The surface that this binder covered was a stretch of exposed strands and their neighbouring loops, where aromatic and aliphatic side chains lay among charged ones. It belonged to an ImmA/IrrE family metallo-endopeptidase from a Peptococcaceae bacterium.

The target sequence was: MIQLHWAINRAFEVLEKYDLWDTYVGLRQLRMICDNQDVYYTTFPFRGRIRERYVRTSDDIKVLTVDRRALGDTAMHKHLIAHGLGHHFLHQGNHCHLHTLYLDKQEIEAEQFAAVLLVPPGVLRSEDSWTPKKIALRCRVPTNVAARRFRIMERVGM

The starting design, a helical minibinder of 89 residues, was: MSPNEELRELLSKAQDLFRDFKSAEEKAKNKEELRKLARELYEKMEKVYEEVEELEEKHPGELDRNIKRQIVTLVVYAEATLEEVESEQ

Here is the predicted structure of the unmutated complex.
């Protein structure tokens, strides 16, 4: 019995809501989703391992901050936005102190969400054979995201 | 003074805090001094945000959301700065 993860199902719902099921999901589409969700997009010159941060305040101010270093790398840029949107759609949190700590499980969920959002089922259905490398090139996503998406397709058929 | 004039003063205070931190960061002599500066920045930014929350409570729905977003963004920058400094080995 195949058990779908709710993060994957939520990404399917978002793709349907924005009519992205069988289309390339680029920066324009991701920014449109941010605008529609009232998520304020900004950049910051992170220096360490932190590459993106999503926060949601108790009065519903939503800010997604992306590493400025990623602006020249479309695949990474898309990945960071999609990962932050994963937290937005999956992890409702009251950040009363603005100290955002996501559990390892929540980070995995955000990664599953991002992989599906960036590589829609309709795009995968358009051809008969895929590899992680082909997904990464066709959809302009990092190789680790493509590998995750490939495993999701094998597991759930979409 | 109107609630949004008070809110703009809070934004200016947050901007000054971050600017002062960046200036002091350039003069930091070691990682311990940098960690202290980043912690102080974060603590002061949290206090600014607490004042924003108090102002919102007094004037529900009256505060400019764009100014609030800018303040929240600076708090996020301060938090990220502290986390990066504290996690580095």
């Amino acid at each position: 019995m195949i058990q779908l993860h709710w993060a994957i199902n939520r990404a399917f719902e978002v793709l349907e809501k924005y009519d992205l099921w069988d289309t390339y999901v680029g920066l324009r589409q991701l920014r449109m989703i941010c605008d529609n969700q009232d998520v304020y997009y900004t950049t910051f010159p992170f220096r360490g391992r932190i590459r993106e941060r999503y926060v949601r305040t108790s009065d519903d101010i939503k800010v997604l901050t992306v590493d400025r270093r990623a602006l020249g790398d479309t695949a990474m840029h898309k990945h960071l936005i999609a990962h932050g949107l994963g937290h937005h759609f999956l992890h409702q949190g009251n950040h009363c102190h603005l100290h955002t700590l996501y559990l390892d499980k929540q980070e995995i969920e955000a990664e599953q969400f991002a992989a599906v959002l960036l590589v829609p089922p309709g795009v995968l259905r358009s051809e008969d054979s895929w590899t992680p490398k082909k997904i990464a090139l066709r959809c302009r996503v990092p190789t680790n995201v493509a590998a995750r998406r490939f495993r999701i397709m094998e597991r759930v058929g979409m | 003074m109107s609630p949004n004039e008070e809110l703009r003063e809070l934004l200016s205070k947050a901007q000054d805090l971050f600017r002062d931190f960046k200036s002091a960061e350039e003069k930091a002599k070691n990682k311990e001094e940098l960690r202290k500066l980043a912690r102080e920045l974060y603590e002061k930014m949290e206090k600014v945000y607490e004042e924003v929350e108090e102002l919102e409570e007094k004037h529900p729905g009256e505060l400019d959301r764009n100014i609030k977003r800018q303040i929240v963004t600076l708090v996020v920058y301060a938090e990220a700065t502290l986390e990066e400094v504290e996690s580095e080995q």

The binder met the target mainly through its third helix. Every structure and every effect on binding here was computed, and none was measured. Each round was compared with the baseline, the best design up to that point.

## Round 1

Changing Tyr77 to Lys in the binder's third helix left predicted binding as it was. The tyrosine had hydrogen-bonded to the target's Thr42 and the backbone of Thr43, and rested on Phe44. Lysine kept only the Phe44 contact, suggesting that the ring and its hydrogen bonds were dispensable. The baseline stood.

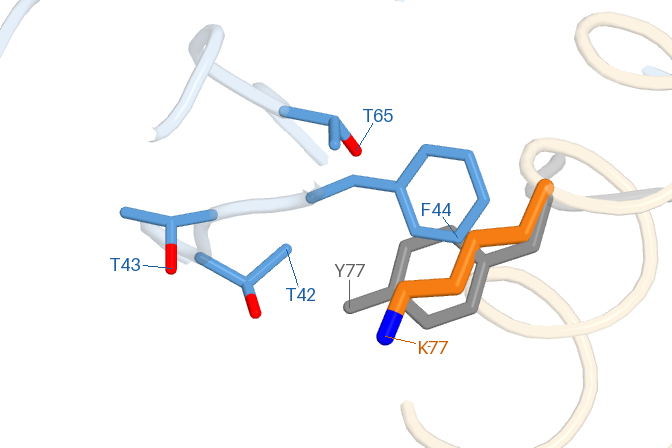
Tyr77 to Lys beside the target's Thr42, Thr43 and Phe44, with the old side chain gray, the new one orange and target residues blue. Here and below, any dashes link polar atoms that lie close in one sampled model; the text follows the consensus of the predictions, so the two can differ.

## Round 2

Lys68 to Arg, Tyr77 to Lys and Thr81 to Ala, all in the third helix, were together predicted to reduce affinity sharply, and were dropped. Arg68 still paired with the target's Asp59, Lys77 behaved as before, and Ala81 lost only a faint touch on Phe44. The contacts did not explain so large a fall.

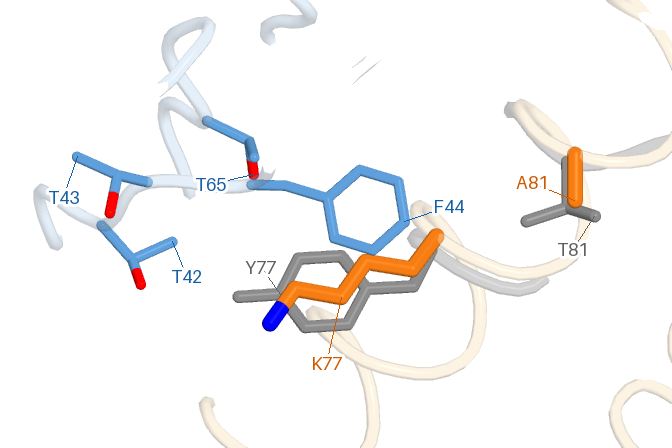
Tyr77 to Lys and Thr81 to Ala, with the target's Thr42, Thr43 and Phe44.

## Round 3

In the model, Glu79 to Ile left the binder no better or worse at binding. This third-helix position traded a salt bridge with the target's Arg53 and a hydrogen bond to His99 for packing against Leu98 and His99. Nonpolar contact may have compensated for polar contact, and the baseline remained.

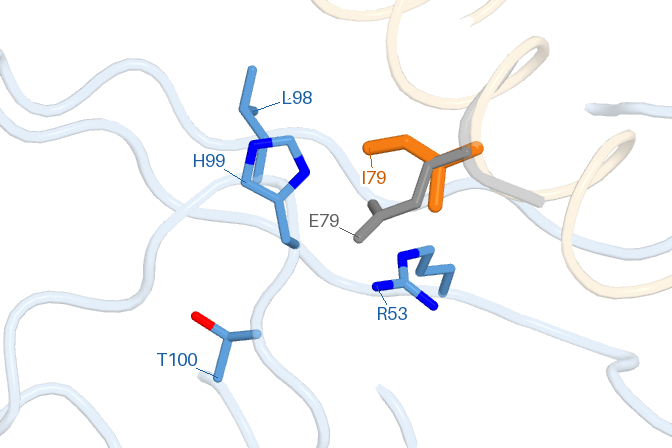
Glu79 to Ile among the target's Arg53, Leu98 and His99.

## Round 4

Under Tyr49 to Gly, in the second helix, predicted binding was preserved. The ring had lain against the target's Thr57 and Leu98, while glycine made no lasting contact. That packing apparently contributed little. The change was not kept.

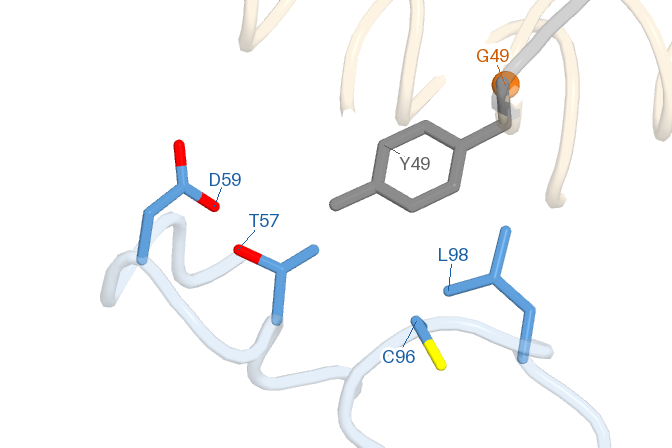
Tyr49 to Gly near the target's Thr57 and Leu98.

## Round 5

Glu56 to Asn, Leu74 to Ile and Tyr77 to Lys were jointly favorable for predicted binding, and all entered the baseline. On the second helix, Glu56 had sat close to the target's Asp59, so a neutral asparagine plausibly relieved repulsion. Position 74 stayed out of steady contact, and Lys77 again lay on Phe44. Lysine alone had made no difference, but no single change could be credited.

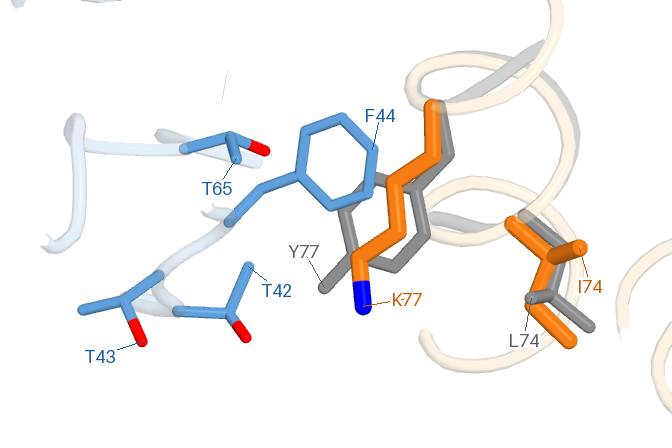
Tyr77 to Lys and Leu74 to Ile, with the target's Thr42, Thr43 and Phe44.

## Round 6

Glu84 to Met, near the end of the third helix, weakened the binder's predicted binding and was discarded. Glutamate had hydrogen-bonded to the target's backbone at Arg47, Gly48 and Ile50. Methionine packed against Phe44, Phe46 and Arg47 without those bonds, and the binder's Glu25 lost its salt bridge to Arg47. This loop seemed to favor a polar partner.

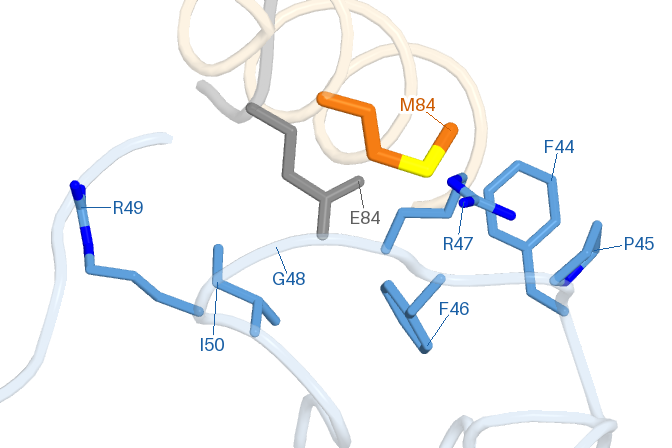
Glu84 to Met against the target's Phe44, Phe46, Arg47, Gly48 and Ile50.

## Round 7

Arg69 to Ala with Ala80 to Ile came out as affinity-enhancing in the prediction, and both were carried forward. Along the third helix, position 69 gave up its salt bridge to the target's Asp38 and its contact with Ile61, but stayed on Tyr40. Ala80 had reached only Phe46, whereas isoleucine also met Phe44 and Arg53. Filling that aromatic patch was a plausible source of the gain, though neither change was tested alone.

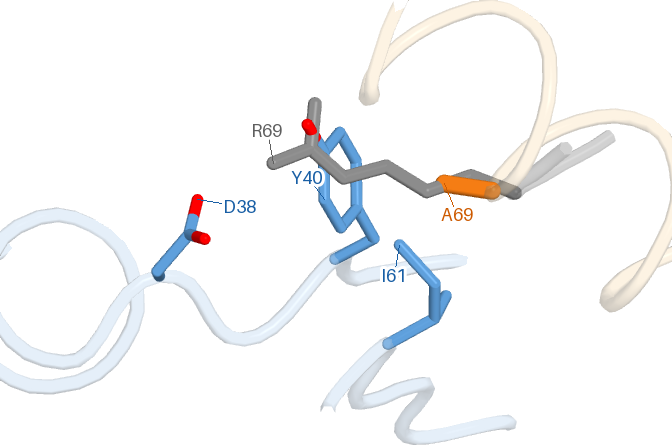
Arg69 to Ala near the target's Asp38, Tyr40 and Ile61.

## Round 8

Phe18 to Tyr, in the first helix, appeared to make the modelled binder neither stronger nor weaker. Phenylalanine had packed against the target's Phe44, and tyrosine merely grazed it. Close packing here seemed unnecessary, and Phe18 stayed.

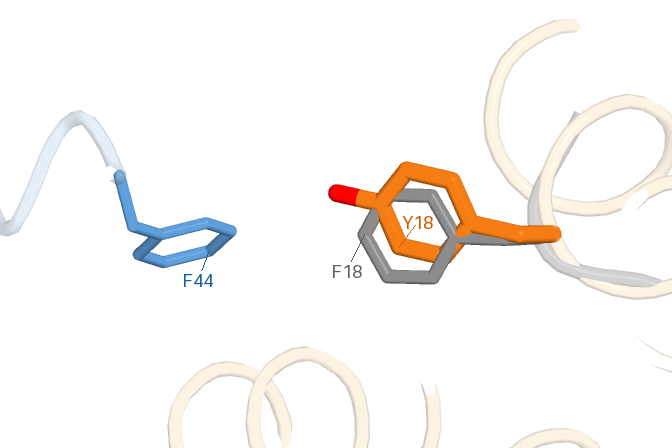
Phe18 to Tyr beside the target's Phe44.

## Round 9

With Tyr49 to His and Glu79 to Leu, computed binding held steady, as did the baseline. His49 only brushed the target's Thr57 and Leu98. Leu79 lost the Arg53 salt bridge and the hydrogen bonds to His99, but still leaned on Leu98 and His99. Both binder positions again looked permissive.

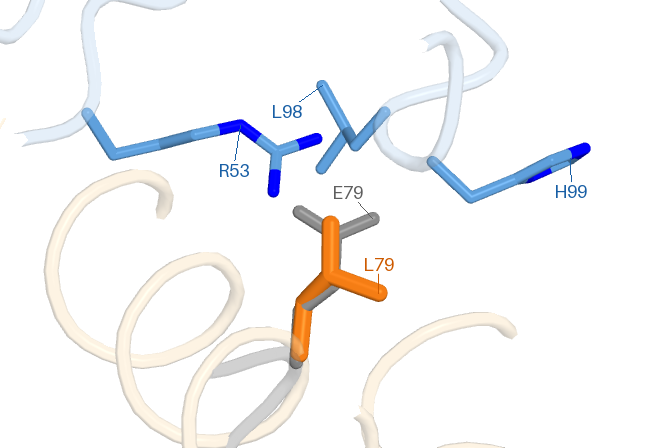
Glu79 to Leu with the target's Arg53, Leu98 and His99.

## Round 10

Ala69 to Ile with Ala80's replacement changed again, Ile80 to Asp, was strongly unfavorable for predicted binding and was set aside. Ile69 added contact with the target's Val63. Asp80 left Arg53 and hydrogen-bonded to the backbone of Arg47 and Gly48, while remaining against Phe44 and Phe46. The binder shifted, and its Arg65 lost a hydrogen bond to the backbone of the target's Asp60. A charge against aromatic rings may have been costly, although added bulk at 69 could also have contributed.

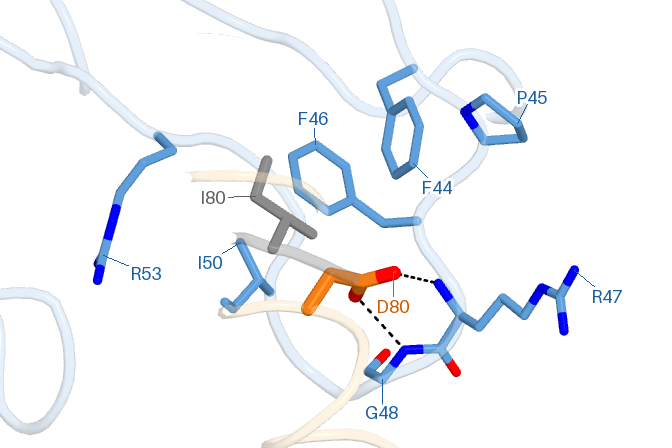
Ile80 to Asp among the target's Phe44, Phe46, Arg47, Gly48 and Arg53.

## Round 11

Thr73 to Ala, midway along the binder's third helix, strengthened predicted binding and joined the baseline. Threonine had rested on the target's Thr42, whereas alanine lay on Tyr40. The binder's Gln70 also reached Tyr40, and Lys77 gained hydrogen bonds to Thr42 and the Thr43 backbone. Removing the branched side chain may have let the helix settle better onto this strand.

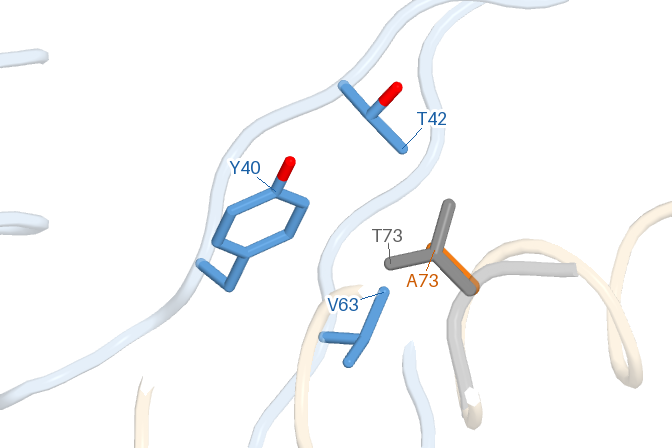
Thr73 to Ala near the target's Tyr40, Thr42 and Val63.

## Round 12

Arg65 to Pro, Ile80 to His and Glu83 to Asp were classed by the prediction as severely affinity-reducing, and were rejected. At the start of the third helix, proline lost arginine's salt bridge to the target's Asp38 and its hydrogen bond to the Asp60 backbone. His80 put a polar ring against Phe44 and Phe46, and the shorter Asp83 scarcely reached its position's former partner, Arg53. Any of these could have mattered.

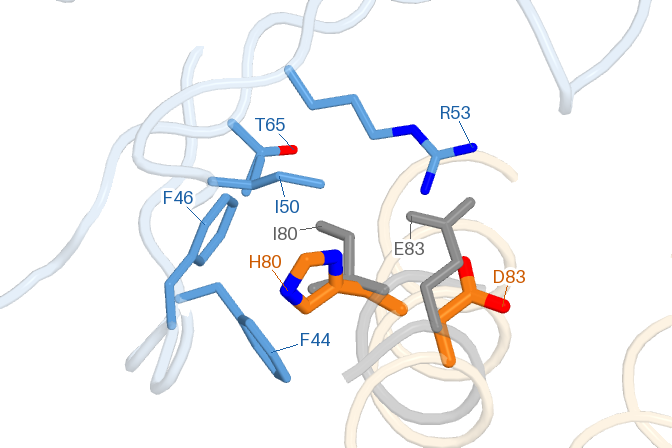
Ile80 to His and Glu83 to Asp, with the target's Phe44, Phe46, Ile50 and Arg53.

## Round 13

In the model, Ala73 to Met, Glu79 to Lys and Glu83 to Asp left binding about the same, so the baseline stood. Met73 spread across the target's Tyr40, Thr42 and Val63, suggesting room for a flexible, unbranched side chain. Lys79 lost the salt bridge to Arg53, but this time Asp83 maintained its own.

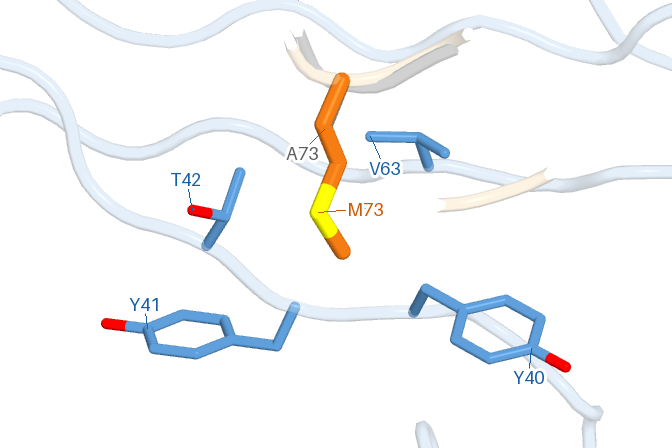
Ala73 to Met over the target's Tyr40, Thr42 and Val63.

## Round 14

Predicted binding was maintained under Glu46 to Gln and Glu79 to Asp, and neither was adopted. Gln46, on the second helix, just skimmed the target's Leu98 and His99. Asp79 kept the Arg53 salt bridge and added a hydrogen bond to His99, without evident benefit.

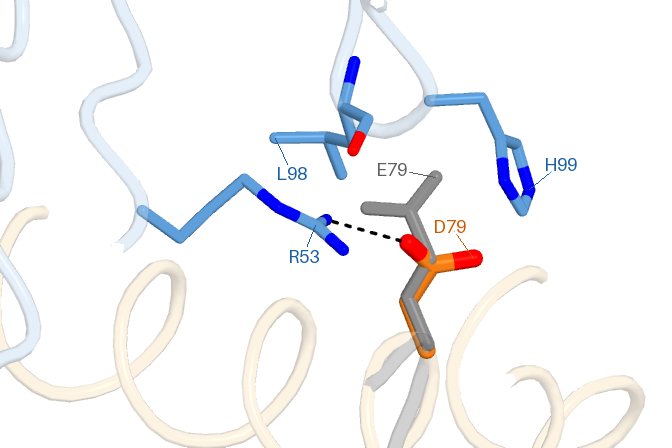
Glu79 to Asp beside the target's Arg53, Leu98 and His99.

## Round 15

Glu84 to Gln was neutral for predicted binding and was not retained. Glutamine lost the hydrogen bond to the target's Gly48 but kept the one to the Arg47 backbone. The binder's Glu25 lost its salt bridge, just as with methionine, so backbone hydrogen bonding better explained the difference between the two replacements.

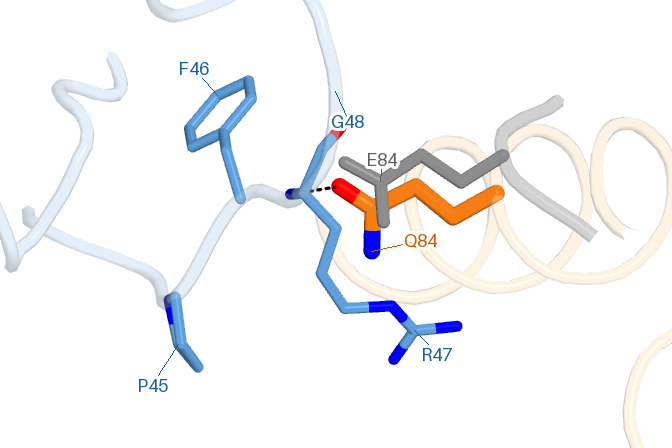
Glu84 to Gln against the target's Phe46, Arg47 and Gly48.

## What the target wanted

The best design came from round 11 and carried Glu56 to Asn, Arg69 to Ala, Thr73 to Ala, Leu74 to Ile, Tyr77 to Lys and Ala80 to Ile. Its modelled interface was confident, and it was predicted to bind far better than the start.

Its sequence was: MSPNEELRELLSKAQDLFRDFKSAEEKAKNKEELRKLARELYEKMEKVYEEVEELNEKHPGELDRNIKAQIVAIVVKAEITLEEVESEQ

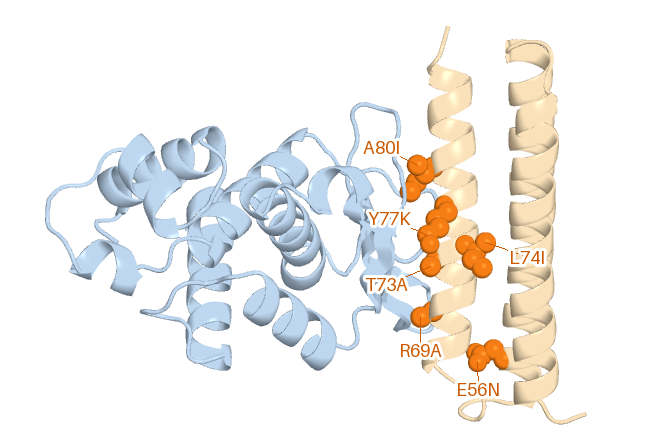
The final complex, with the target pale blue, the binder pale orange and side chains that differ from the start as orange spheres.

The predictions favored a third helix with a nonpolar middle and polar ends. Its Ala69 and Ala73 lay on the target's Tyr40, and Ile80 on Phe44 and Phe46. The binder's Val72 and Val76, never varied, covered the strands around Val55 and Ile61. At one end, its Arg65 and Lys68 paired with the target's Asp38 and Asp59. At the other, its Glu83 paired with Arg53, and position 84 favored a hydrogen-bonding side chain for the Arg47 backbone. Binder positions 18, 49, 77 and 79 tolerated substitution.

The predictions argued against methionine at binder position 84 and threonine at 73. More tentatively, since these were only changed in groups, they argued against a polar residue at 80, proline at 65 and an acid facing the target's Asp59.